The target is a helix-turn-helix domain protein from Eubacteriaceae: MKEKSPSVWDIITPMEAAELLHMSRNSIYKLIHSDNTFPAVQAGNKWLIYKAKIPDWFEQKMACKQRHV

Our starting design is an 88-residue minibinder: SLLNFSREELREFAKRLVKLYKDIALSPEEGPDEEAGETAVRMMLENVSREDKKIVLKFLDEVEKEVEGPRDKEAARKAMEIVRKMLA

Here is the predicted structure of the unmutated complex.
């Protein structure tokens, strides 16, 4: 039994991220610019997104949203 | 490590490197940017060891004809050339 991590290293474009997240193109760019914890980096005139880090980013947002004792 | 991926996953990884470079570097949207394309490929290879790059290179050779689309052969061949150099 092997460990499956097929997209561990995948880098995606904002259009691919928008499709993945069911967002418009404008919405994904808004997200990238408004939330510096979203796993995106800029290279020249392009934005590059770490696909495998998006679930971790969601998990982090959920944890910040919850009140913990 | 290479042992964490199946043969099919490695073939798809190799094809993805070419598609990503092509889509980033050679896309007319927002203008071509080969340096950004190289950066994207470099980021995908960030945790790939030198030994594993040799293996990915073998799979890239295996899928060469699969990445040459009928309408973008020149772009695909350019992307293949760049990705090969980065894996060498």
């Amino acid at each position: 039994m092997k460990e499956k991590s097929p997209s561990v290293w995948d880098i995606i474009t904002p259009m691919e991220a928008a499709e993945l997240l069911h967002m418009s193109r404008n919405s994904i760019y808004k997200l990238i610019h408004s939330d510096n914890t979203f796993p995106a980096v800029q290279a020249g005139n392009k934005w590059l997104i770490y696909k495998a880090k998006i679930p971790d980013w969601f998990e982090q947002k959920m944890a910040c949203k919850q009140r913990h004792v | 490590s290479l042992l964490n991926f199946s043969r099919e996953e490695l073939r798809e990884f190799a094809k993805r490197l070419v598609k990503l470079y092509k889509d980033i570097a050679l896309s007319p949207e927002e203008g071509p940017d080969e340096e950004a394309g190289e950066t994207a490929v470099r980021m995908m290879l960030e945790n790939v060891s030198r030994e594993d790059k040799k293996i990915v290179l073998k799979f890239l050779d295996e899928v060469e004809k699969e990445v040459e689309g009928p309408r973008d052969k020149e772009a695909a061949r350019k992307a293949m050339e760049i990705v090969r150099k980065m894996l060498a």

The site centers on a hydrophobic patch formed by target I11, V41, A43, L48 and Y50, which the binder's first two helices cover. Around it lie the target's N-terminal loop, carrying P6 and W9, and its charged residues D10, E16, R25 and K46.

All the structures and outcomes here are model predictions, not experimental results. Each step makes substitutions in the working design, the best binder so far.

## Step 1: A40H

We begin with A40H, which comes out far behind in the prediction. Binder A40, on helix 2, rests against target L48. With histidine, no reliable complex is predicted, suggesting there is little room here.

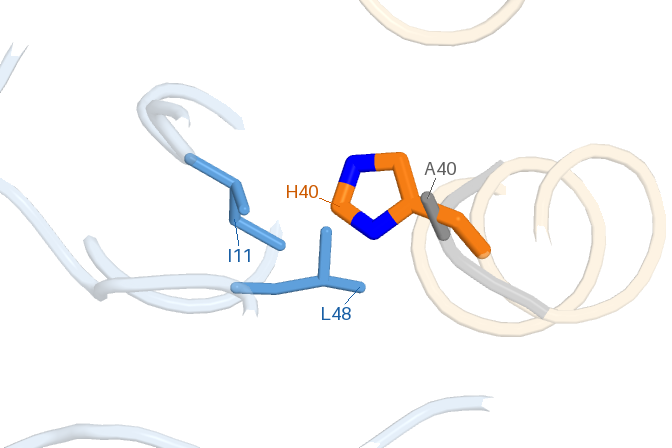
A40H beside target I11 and L48, with the old side chain gray, the new one orange and target residues blue. The close-ups each come from a single predicted structure, whose polar contacts are dashed; the text counts only contacts that most of the models share.

## Step 2: E9M/E29W

E9M/E29W falls behind. On helix 1, position 9 trades target P6 for S5. In the following loop, tryptophan loses E29's salt bridge to target R25 and backbone hydrogen bond to target K46. Binder K19 also loses its salt bridge to target E16. These polar losses may explain the result, but neither substitution is isolated.

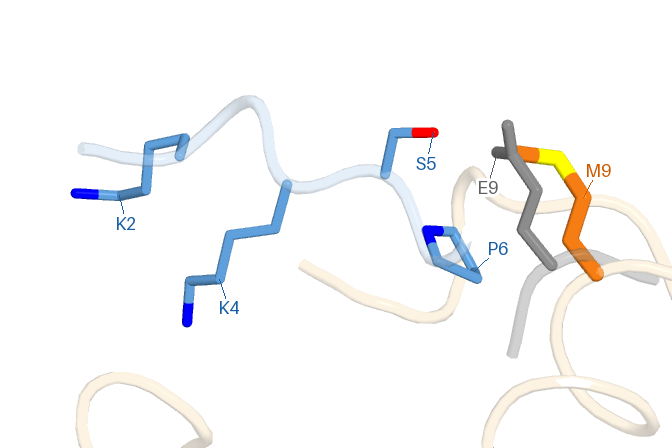
E9M with target K2, K4, S5 and P6.

## Step 3: R16F/A40V

The prediction puts R16F/A40V far behind. Binder R16, on helix 1, normally forms salt bridges with target D10 and E16 and a hydrogen bond to the backbone of target I11. Phenylalanine's side chain can do none of this, and valine adds bulk at position 40. The variant has no dependable placement, and either change could be responsible.

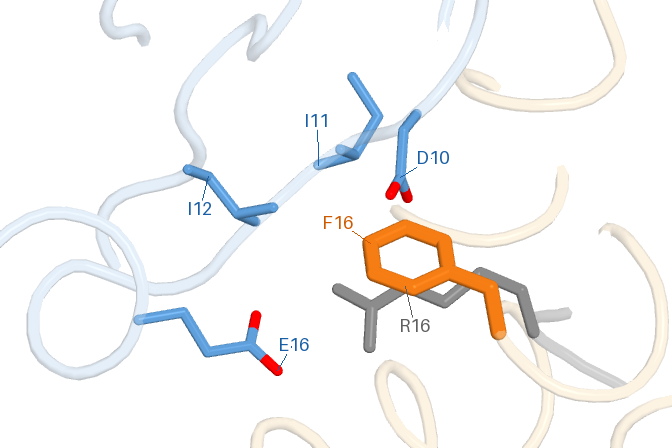
R16F laid onto the earlier design's pose, with target D10, I11, I12 and E16.

## Step 4: R16M

R16M alone also lands far behind, without a reliable complex. Methionine is long and flexible like arginine, so the missing ingredient is probably the charged, hydrogen-bonding tip.

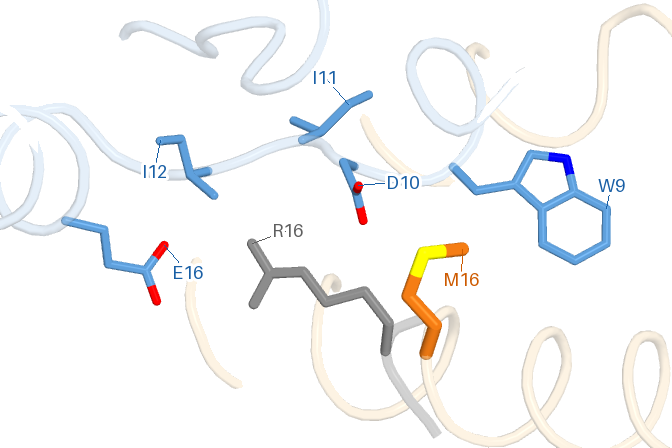
R16M among target W9, D10, I11, I12 and E16.

## Step 5: R16T/E29K

With R16T/E29K, the design trails by a wide margin and finds no convincing position on the target. Threonine is short and neutral, while lysine puts a positive charge where glutamate paired with target R25. Both could plausibly hurt.

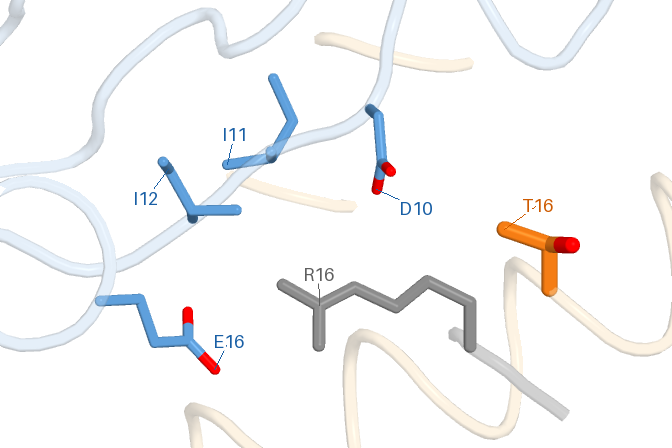
R16T near target D10, I11, I12 and E16.

## Step 6: E29D/E46N

E29D/E46N comes out about level, so the working design stays. The shorter aspartate keeps the backbone hydrogen bond to target K46 but drops the salt bridge to target R25, which therefore looks dispensable here. Binder loop residue 46 loses its faint touch on target Y50, and binder M43 leaves target L48.

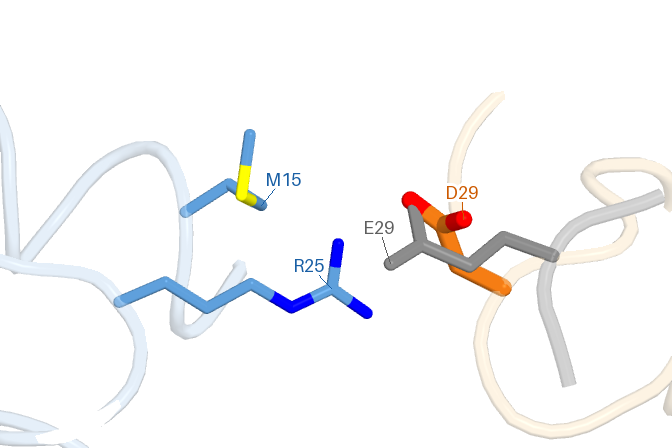
E29D with target M15 and R25.

## Step 7: F13L

F13L roughly ties and is not kept. On helix 1, F13 lies against target W9, whereas leucine makes no lasting contact. That aromatic pairing seems to contribute little.

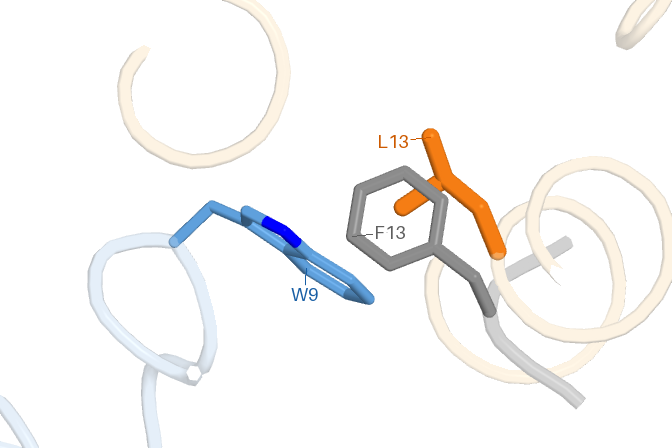
F13L beside target W9.

## Step 8: F5Y/T39I

F5Y/T39I comes out ahead in the prediction and becomes the working design. In the binder's opening loop, F5 touched target S5 and W9; tyrosine lies along target K4, S5 and P6. On helix 2, I39 keeps threonine's contact with target A43 but loses L48.

The neighbors rearrange too. Binder L2 gains target P6, and binder M44 meets target S7, adding a backbone hydrogen bond. Meanwhile, binder F13 leaves target W9, and binder R16 leaves target D10. A closer fit to the target's N-terminal loop may explain the gain, though we cannot credit either substitution alone.

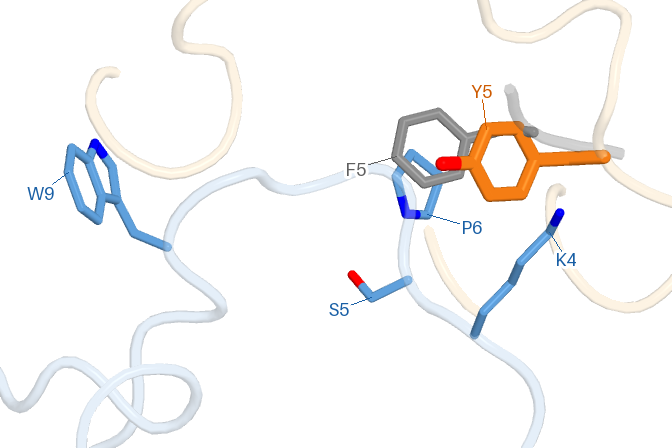
F5Y with target K4, S5, P6 and W9.

## Step 9: N4D/M44S

N4D/M44S finishes behind the new working design. Loop position 4 only grazes target K4 either way. On helix 2, M44 nestles against target S7, D10 and I11, but little serine only brushes that stretch and loses the backbone hydrogen bond. Binder L2 and E46 also release target P6 and W9, respectively. The contacts point toward M44S without proving it.

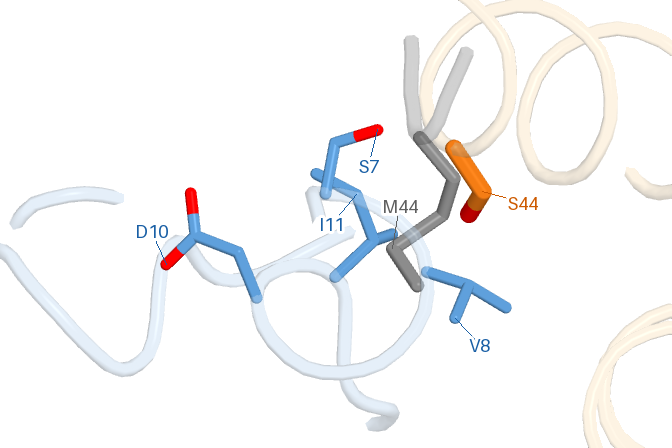
M44S near target S7, V8, D10 and I11.

## Step 10: Y5E/E46Q

Y5E/E46Q drops far behind. Binder Y5 lay along target K4 to P6, and binder E46 leaned on and hydrogen-bonded to target W9. Neither replacement holds a contact, and binder L2 and M44 lose target P6 and S7. The hold on this loop seems to rely on contacts that support one another.

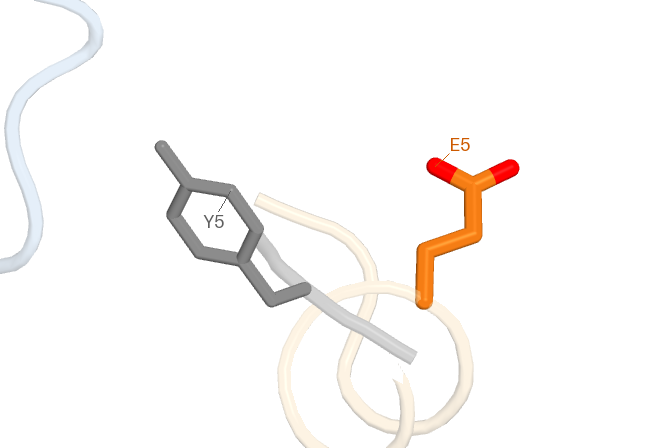
Y5E, with the old binder laid onto the new pose and no target residue close enough to draw.

## Step 11: I24L/M43I

Next is I24L/M43I, which comes out behind. On helix 1, leucine still touches target T13, K46 and L48, but loses the backbone hydrogen bond to K46. On helix 2, isoleucine keeps target I11 and loses Y50, perhaps for lack of reach. Binder E29 loses both its polar links, although binder E30 gains one to target K46. Hydrophobic character alone is apparently not enough.

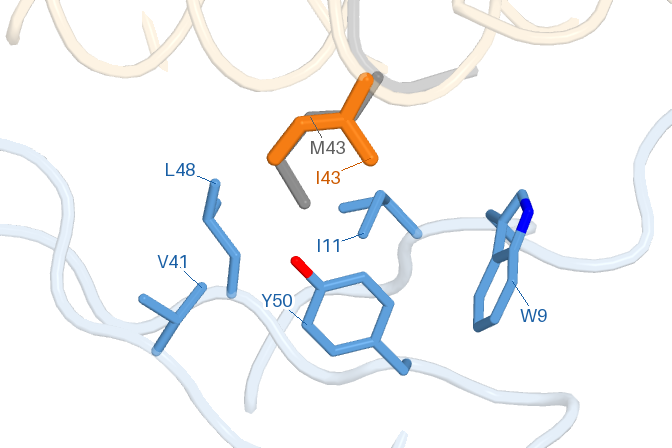
M43I among target W9, I11, V41, L48 and Y50.

## Step 12: K19M/M43F

The prediction places K19M/M43F far behind. On helix 1, neutral methionine gives up K19's salt bridge to target E16. Phenylalanine keeps target I11 but swaps Y50 for L48, and binder M44 loses target S7. Lost charge and altered shape may both contribute.

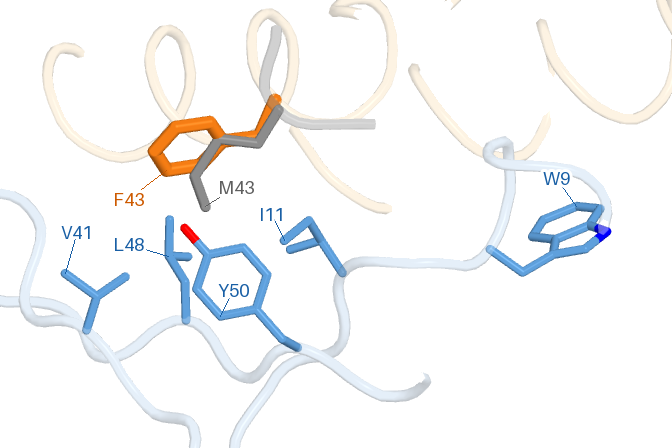
M43F with target W9, I11, V41, L48 and Y50.

## Step 13: A40V

On its own, A40V ends up behind. Valine touches target L48 as alanine did, but the binder shifts, gaining some contacts while losing others to target S5, P6 and K46. As with histidine, extra bulk seems to disturb the seating of helix 2.

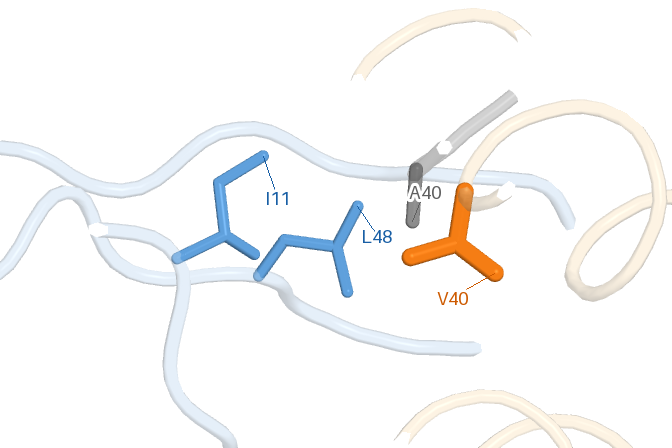
A40V beside target I11 and L48.

## Step 14: K19E

K19E comes out far behind. The salt bridge to target E16 disappears, and with binder D23 already near that glutamate, another negative charge probably adds repulsion. Binder R16 regains target D10, but contacts with target S7 and W9 are lost.

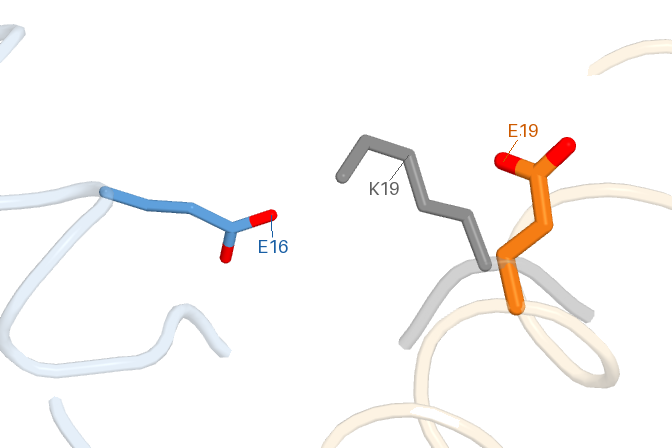
K19E with target E16.

## Step 15: E9K

E9K falls behind in the prediction. Binder E9 lay against target K4, while lysine finds no stable partner, possibly because the two positive charges repel. Hydrogen bonds to target S7 and W9 go as well.

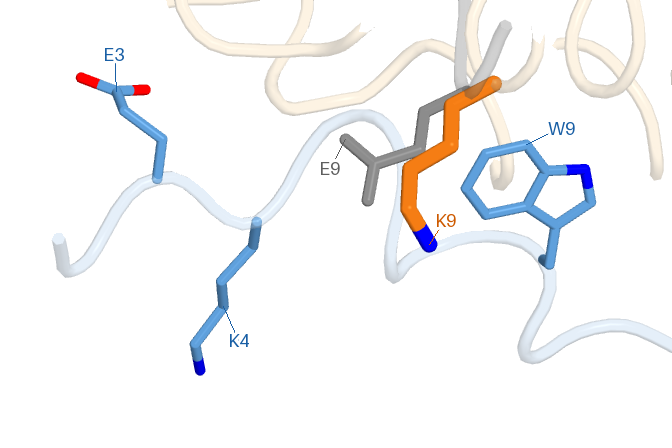
E9K near target E3, K4 and W9.

## Step 16: E9A

E9A comes out ahead and joins the working design. Position 9 now touches target E3 instead of K4, and binder S6 gains a hydrogen bond to that glutamate, while binder Y5 leaves target K4. A small, neutral side chain may let this highly charged end of the target settle closer.

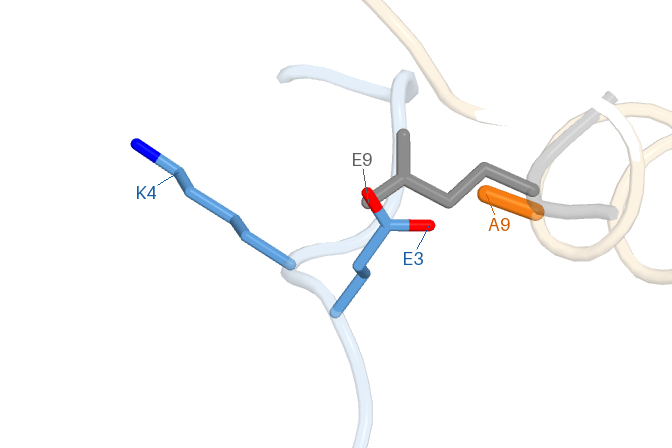
E9A beside target E3 and K4.

## Step 17: R16Q

R16Q puts the design behind. Glutamine only skims target I11 and I12, losing arginine's hydrogen bond to the I11 backbone and its salt bridge to target E16. Binder L20 gains target I12, but polarity without charge appears a poor replacement.

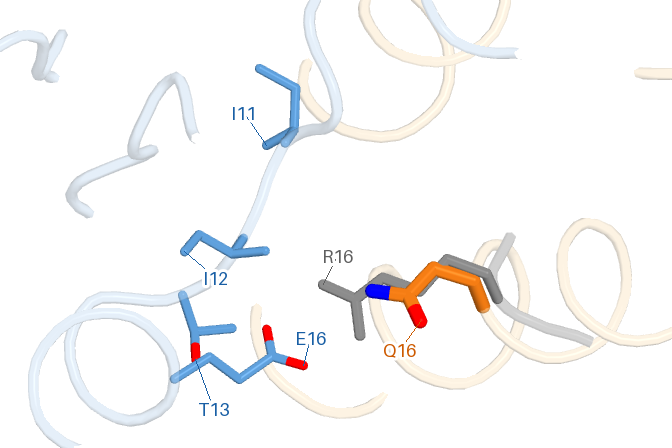
R16Q with target I11, I12, T13 and E16.

## What this target wants

The best design carries F5Y/E9A/T39I and comes out far ahead of the start, with a confidently predicted interface: SLLNYSREALREFAKRLVKLYKDIALSPEEGPDEEAGEIAVRMMLENVSREDKKIVLKFLDEVEKEVEGPRDKEAARKAMEIVRKMLA

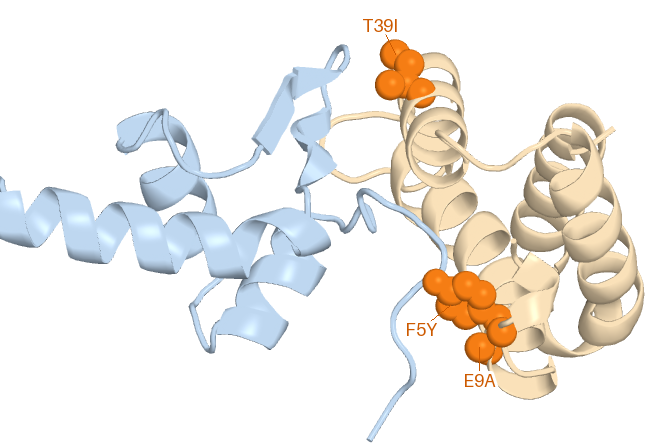
The final complex, with the target pale blue, the binder pale orange and the F5Y, E9A and T39I side chains as orange spheres.

Over the hydrophobic patch, the predictions favor nonpolar side chains of particular shapes. Binder L20, M43 and M44 cover target I11, while binder I24 and a small A40 meet target L48. Extra bulk at 40 is disfavored, as are the paired substitutions that reshape 24 and 43 or shorten 44.

Near target E16, they favor positive charge: arginine at binder position 16, which also reaches the target backbone, and lysine over glutamate at 19, although that salt bridge is not among the final contacts. The binder loop from E29 to D33 adds salt bridges to target R25 and hydrogen bonds to target N45 and K46.

Along the target's N-terminal loop, they favor binder Y5, introduced together with I39, and a small, neutral A9, with M44 and E46 retained. Lysine at 9 is disfavored, and so are the variants that let go of target S7 and W9.